User: How does this minibinder sit on its target, a LytTR family DNA-binding domain-containing protein from Paenibacillus?

Target: MSISIKGNILIVKRKDKIVFVPIERIYFIERQNQKTYIHQENEVTDSRLLLKELFVILPPNFKRLHKSFIVNFKRIQELVPVNDHIFEARYKGGKVALVSKKLCMDMIEGFEQMENGKEEHSN

Starting design: NKEYLREIAFLQNLIYKTLEKKKAKSKNPAEVDKAIKEAGKKIEKFQKELESGKKTAREVILDLQDIMFDIMDN

Predicted complex (target, then binder):
Amino acid sequence: MSISIKGNILIVKRKDKIVFVPIERIYFIERQNQKTYIHQENEVTDSRLLLKELFVILPPNFKRLHKSFIVNFKRIQELVPVNDHIFEARYKGGKVALVSKKLCMDMIEGFEQMENGKEEHSN
Amino acid sequence: NKEYLREIAFLQNLIYKTLEKKKAKSKNPAEVDKAIKEAGKKIEKFQKELESGKKTAREVILDLQDIMFDIMDN
């Protein structure tokens, strides 16, 4: 099975069709029971592709911060602690992915510095 | 890519930092030292693969993430 990116569109070849997924609409990607689910704004596309196959071609705002998820950091609305080790990454429409706190701590610190600078300058 | 290189450095530091904390709390620090040595061998291998062009930066990031997932599972 092959996968490619052309412009800002992820092209997912399935045995029965070709699915065009605008990258900016992707919330997160989830691996469950030998299937991969690409959660989008209005749609879920499933595939037999591995998370590693998707991760290596996606742009850098896509982070693998949990073994079962690739999250789009540009679309996260909230990071909510569930326990000492895990955030829920919450998206529009009540969609949820999981994020390891350890893997995202440096990103959160850098994100907070970036957000503090933006808030001081933008509003 | 500079952004990827920073992420690689972060993951390498996180791996060692996590294992050193585990060693400080372990009743069997020799087993944790063995894990530190094995992680170092993997990291050196991934760095060589990146330098030779055998792997992309995102592939190395993926490999380092897998090391962290293994540490957190054990």

Reply: It binds in the model through its first and third helices. On helix 1, Tyr4 rests on target Pro60, Glu7 pairs with target Lys63, and Phe10 and Leu14 lie against target Leu103. Helix 3 runs from Arg58, beside target Phe55, past target Arg64 to Asp73, which pairs with target Lys67. All structures and binding changes here are computed, and none is confirmed by measurement.

User: Does changing the binder's glutamine 65 to phenylalanine improve affinity?

Reply: No, predicted affinity drops sharply. Gln65, on helix 3, lies against target Arg64 and hydrogen-bonds to its backbone. With phenylalanine, no reliable binding arrangement emerges. The ring cannot make that bond and may be too bulky here.

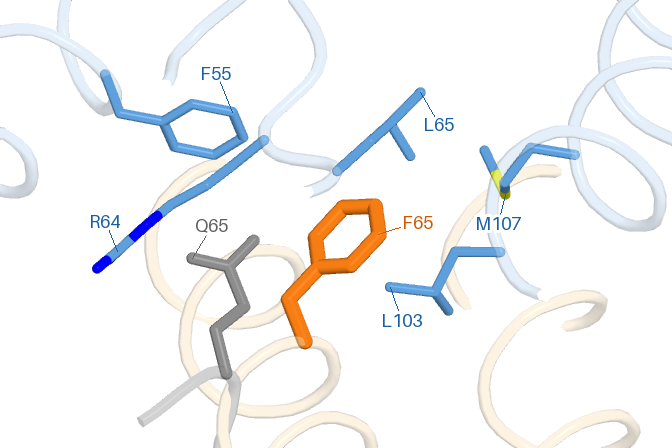
Glutamine 65 to phenylalanine near target Phe55, Arg64 and Leu103, with the old side chain gray, the new one orange and target residues blue. Here and below, any dashes link polar atoms that lie close in one sampled model; the text follows the consensus of the predictions, so the two can differ.

User: How does lysine 17 to arginine affect recognition of the target?

Reply: Predicted recognition looks essentially the same. Neither side chain keeps a lasting contact from this helix 1 position, and the positive charge is preserved. The starting design remains the incumbent, the best so far.

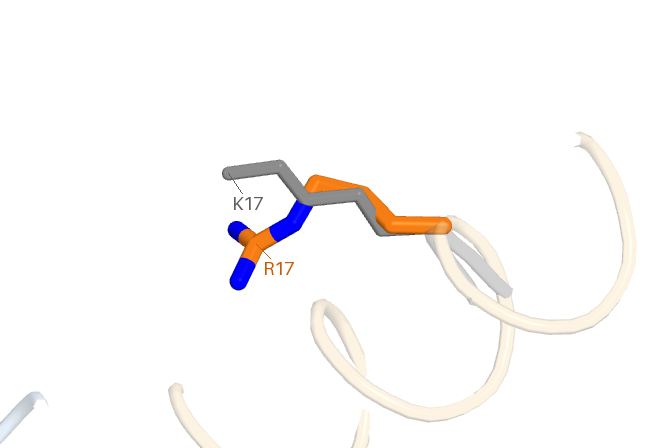
Lysine 17 to arginine, with no target residue close enough to show.

User: Is the interaction likely to be reinforced by glutamate 44 to alanine?

Reply: No, it is predicted to stay as it is. Position 44 is on helix 2 and engages the target with neither residue, so its charge seems dispensable for binding.

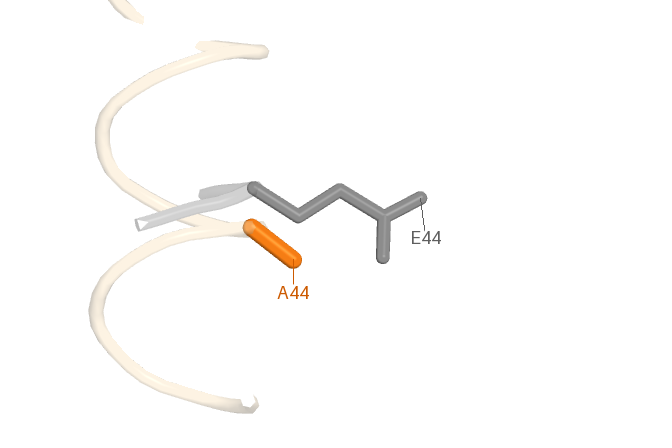
Glutamate 44 to alanine, with no target residue nearby to draw.

User: Can I order methionine 68 to glutamate without losing binding?

Reply: No, binding is expected to drop. Met68, on helix 3, leans on target Leu103, whereas glutamate only grazes target Lys102. A charged group is probably a poor neighbour for that leucine, and no salt bridge forms to compensate.

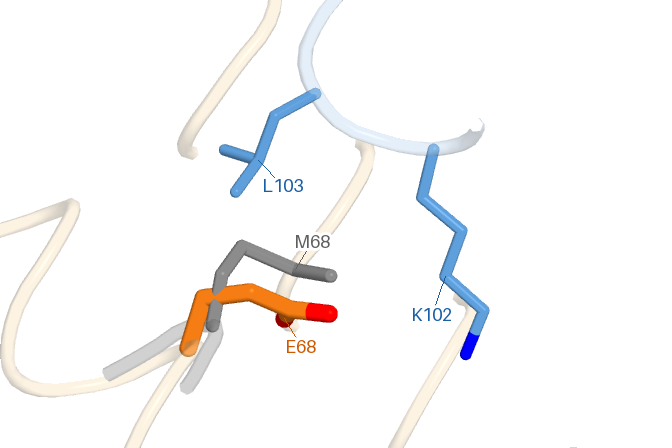
Methionine 68 to glutamate beside target Lys102 and Leu103.

User: Does phenylalanine 69 to tyrosine improve affinity?

Reply: No, computed affinity falls. Phe69, on helix 3, nestles against target Arg64, Leu65, His66, Lys67 and Leu103. Tyrosine adds a hydrogen bond to the His66 backbone but loses Leu65. Accommodating the hydroxyl may cost more in fit than the bond repays.

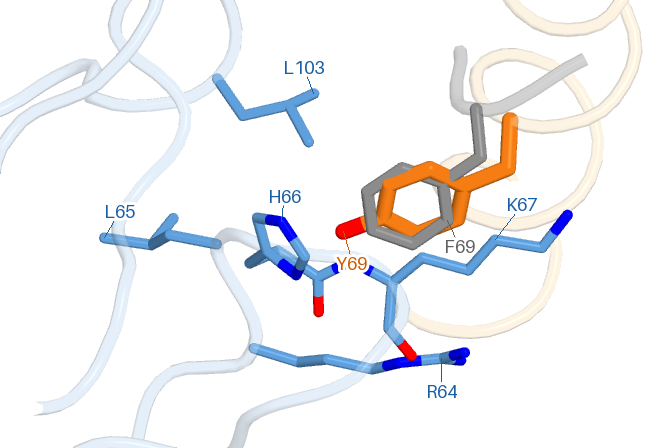
Phenylalanine 69 to tyrosine among target Arg64, Leu65, His66, Lys67 and Leu103.

User: What does arginine 58 to leucine do to recognition?

Reply: Predicted recognition suffers badly. Arg58, on helix 3, hydrogen-bonds to the backbone of target Phe55, Leu58 and Phe62 while lying against Phe55 and Val56. The leucine variant has no dependable docked position. Arginine likely anchors the binder where a target helix ends and exposes backbone carbonyls, which leucine's side chain cannot bond to.

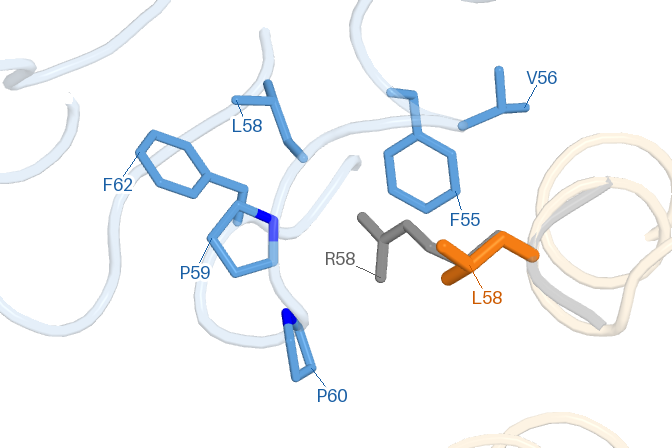
Arginine 58 to leucine, overlaid on the earlier design's pose, near target Phe55, Leu58 and Phe62.

User: Is glutamine 65 to aspartate likely to reinforce the interaction?

Reply: No, it is predicted to undermine it. Aspartate only brushes target Phe55 and Arg64, giving up glutamine's backbone bond without forming a salt bridge. Helix 1 contacts also shift, with binder Leu14 leaving target Leu103. As with phenylalanine, the missing hydrogen bond may matter.

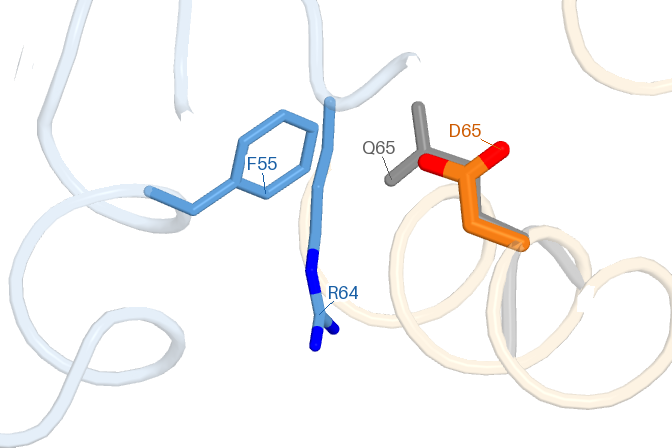
Glutamine 65 to aspartate near target Phe55 and Arg64, with the old binder overlaid on the new pose.

User: Can I order methionine 68 to glutamine without worrying about binding?

Reply: No, binding is expected to drop steeply. Where methionine touches target Leu103, glutamine leaves the complex without a trustworthy arrangement. Both polar replacements fare poorly, suggesting a preference for a nonpolar residue, though the contacts do not explain why the neutral one fares worse.

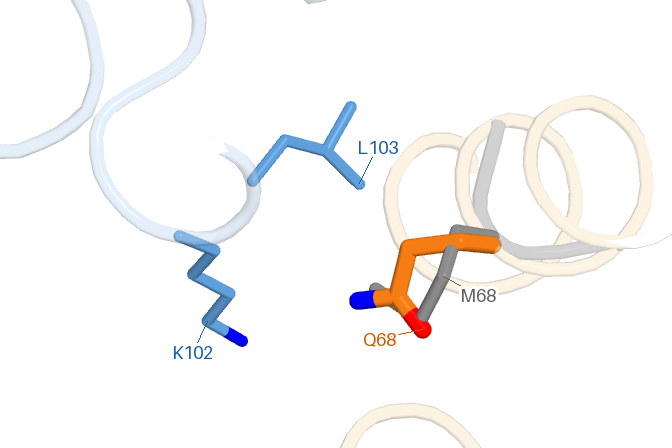
Methionine 68 to glutamine, overlaid on the earlier design's pose, beside target Lys102 and Leu103.

User: Does leucine 11 to tyrosine raise affinity?

Reply: No, predicted affinity is steady. Leu11, on helix 1, hardly reaches target Leu103, while tyrosine settles against target Met107. Other helix 1 contacts appear, but binder Leu14 and Met68 both lose Leu103, so gains and losses may cancel.

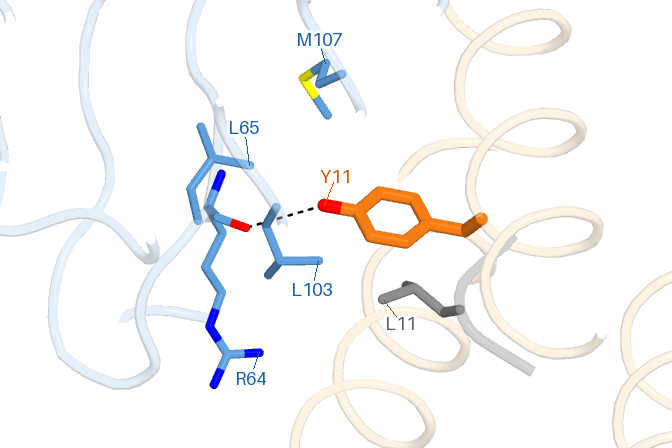
Leucine 11 to tyrosine near target Arg64, Leu65, Leu103 and Met107.

User: What is the effect of arginine 58 to methionine on recognition?

Reply: Predicted recognition suffers severely, and the binder finds no convincing placement. Methionine is long and flexible like arginine, but cannot donate hydrogen bonds to the target backbone. Together with the leucine result, this points to arginine's charged tip as the essential part.

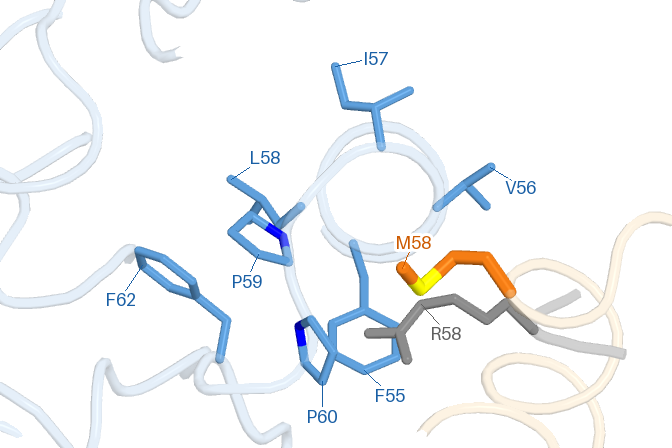
Arginine 58 to methionine near target Phe55, Val56, Leu58 and Phe62.

User: Would phenylalanine 10 to tyrosine reinforce the interaction?

Reply: No, it is predicted to undermine it greatly. Phe10, on helix 1, sits against target Leu103 and Asp106. Tyrosine hydrogen-bonds to the backbone of target Asp106 and Met107, but both it and binder Leu14 lose Leu103. The hydroxyl may force a less favorable seating, although the contacts alone do not explain so large a loss.

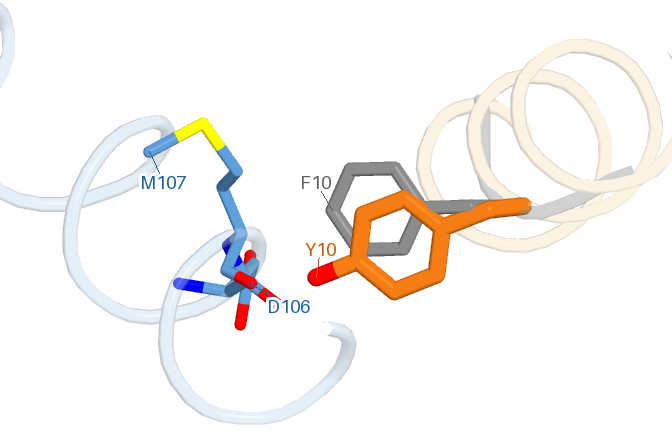
Phenylalanine 10 to tyrosine beside target Asp106 and Met107, with the old binder overlaid on the new pose.

User: Can I order leucine 62 to tryptophan without losing binding?

Reply: Yes, binding is expected to improve. Leu62, on helix 3, touches target Lys52, Phe55 and Arg64. Tryptophan keeps these and reaches target Leu51, so its broad ring probably fills the patch better. Binder Phe10 also gains target Met107, while Gln65's backbone bond drops out of this model. This variant becomes the incumbent.

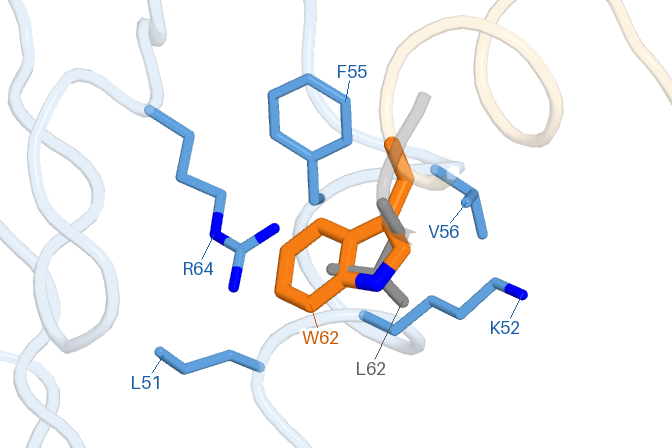
Leucine 62 to tryptophan among target Leu51, Lys52, Phe55 and Arg64.

User: On that incumbent, does tyrosine 4 to aspartate improve affinity?

Reply: Yes, predicted affinity improves. Tyr4 rests on target Pro60, which aspartate scarcely touches, so the contacts do not explain the gain. One possibility is that a negative charge near the start of helix 1 stabilizes that helix. The incumbent now carries Asp4 and Trp62.

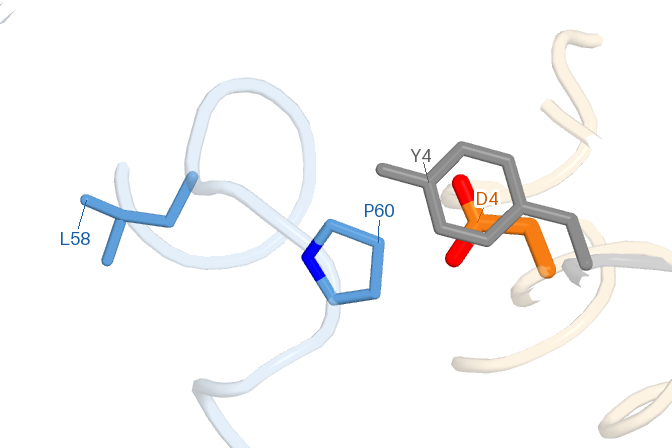
Tyrosine 4 to aspartate near target Leu58 and Pro60.

User: With those in place, how does arginine 58 to leucine affect recognition?

Reply: Predicted recognition suffers. This time the binder docks, but leucine retains only target Val56, losing Phe55 and all of arginine's backbone bonds. The salt bridge from binder Glu7 to target Lys63 goes too. The carried substitutions may cushion the loss, but the incumbent keeps Arg58.

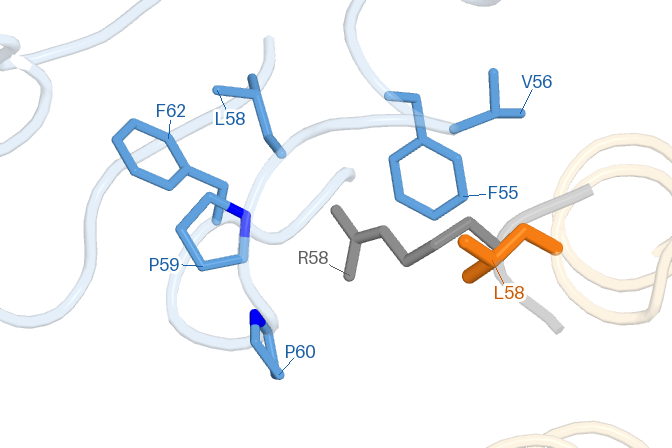
Arginine 58 to leucine near target Phe55, Val56, Leu58 and Phe62.

User: Is the interaction likely to be reinforced by arginine 6 to methionine?

Reply: No, it is predicted to be left as is. Arg6, on helix 1, skims target Met114, and methionine makes fuller contact. That nonpolar pairing is perhaps too peripheral to matter, and Arg6 stays.

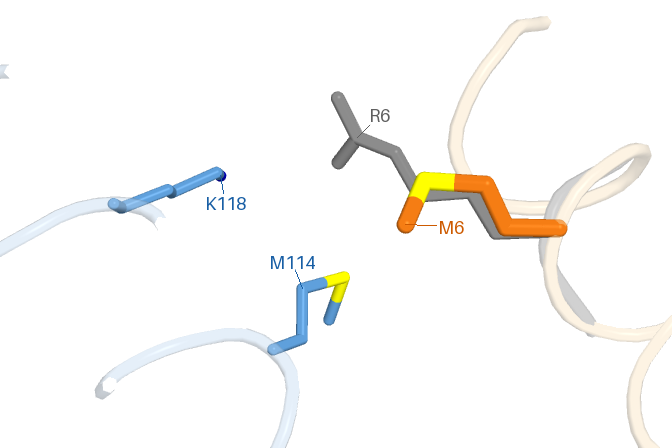
Arginine 6 to methionine near target Met114 and Lys118.

User: Can I order glutamine 65 to serine without worrying about binding?

Reply: Yes, binding is expected to improve. Gln65, whose bond to the target Arg64 backbone is back in the incumbent's model, gives way to a serine that also hydrogen-bonds to Arg64. Binder Asp4 settles onto target Pro60, while Met68 leaves target Leu103. A small, neutral hydrogen-bonding group may fit better than phenylalanine or aspartate, though those were tried before Trp62 and Asp4. Ser65 joins the incumbent.

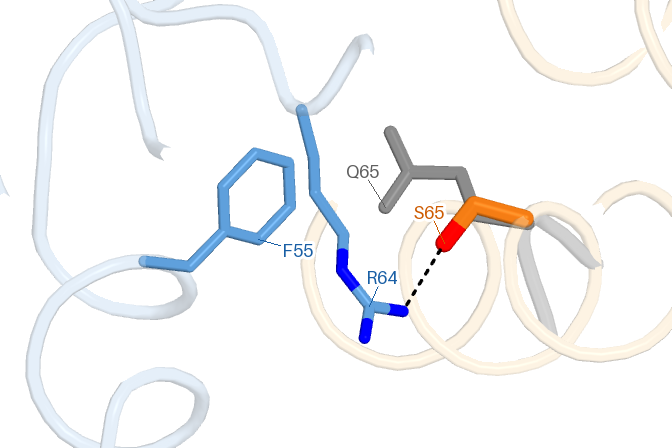
Glutamine 65 to serine beside target Phe55 and Arg64.

User: Does glutamate 59 to phenylalanine improve affinity?

Reply: No, computed affinity holds steady. Glu59, on helix 3, touches target Val56, and phenylalanine adds target Lys52. The extra contact may simply offset the loss of a negative charge near that lysine. The incumbent is unchanged.

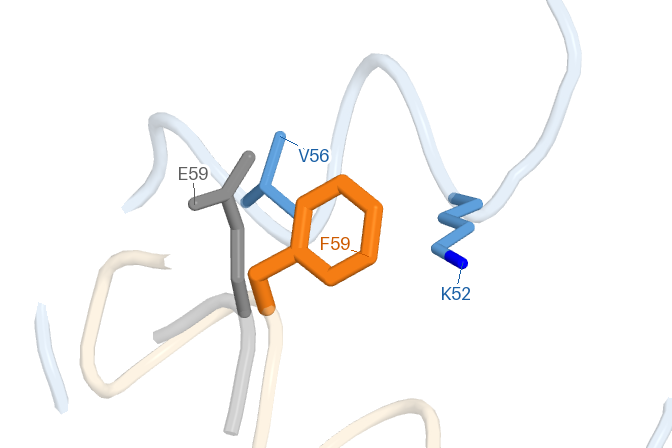
Glutamate 59 to phenylalanine beside target Lys52 and Val56.

User: Which design comes out best overall?

Reply: The one combining leucine 62 to tryptophan, tyrosine 4 to aspartate and glutamine 65 to serine. It is predicted to bind far better than the start, with a confidently modelled interface.

Final design: NKEDLREIAFLQNLIYKTLEKKKAKSKNPAEVDKAIKEAGKKIEKFQKELESGKKTAREVIWDLSDIMFDIMDN

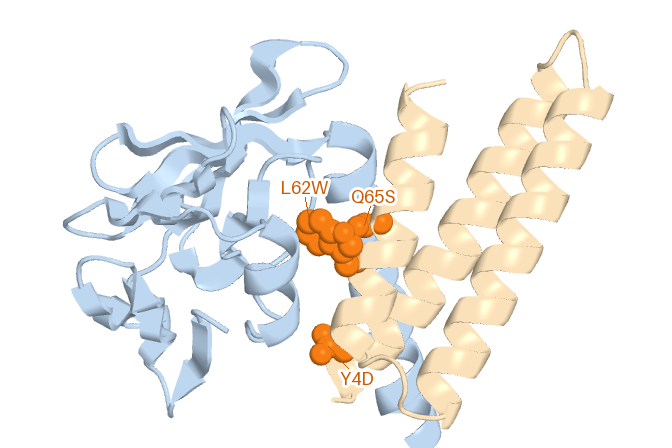
The whole final complex, with the target pale blue, the binder pale orange and side chains that differ from the start as orange spheres.

User: What does this target want from a binder?

Reply: On helix 3, the predictions favor arginine at 58 to bond to the target backbone from Phe55 to Phe62, a large aromatic at 62 against target Leu51 and Phe55, and a small, neutral hydrogen-bonding residue at 65 beside target Arg64. They favor phenylalanine at 69, against the target stretch from Arg64 to Lys67, and methionine over polar residues at 68, even though its contact fades in the final model. On helix 1, they favor phenylalanine at 10 and aspartate over tyrosine at 4.

Binder Glu7, Asp63, Asp66 and Asp73 form modelled salt bridges with target Lys63, Lys52, Arg64 and Lys67 respectively, though no trial tests them directly. The substitutions tried at binder positions 6, 11, 17, 44 and 59 make little difference.

The predictions argue against nonpolar replacements at 58, phenylalanine or aspartate at 65, glutamate or glutamine at 68, and tyrosine at 10 or 69, where new hydrogen bonds come with weaker computed binding.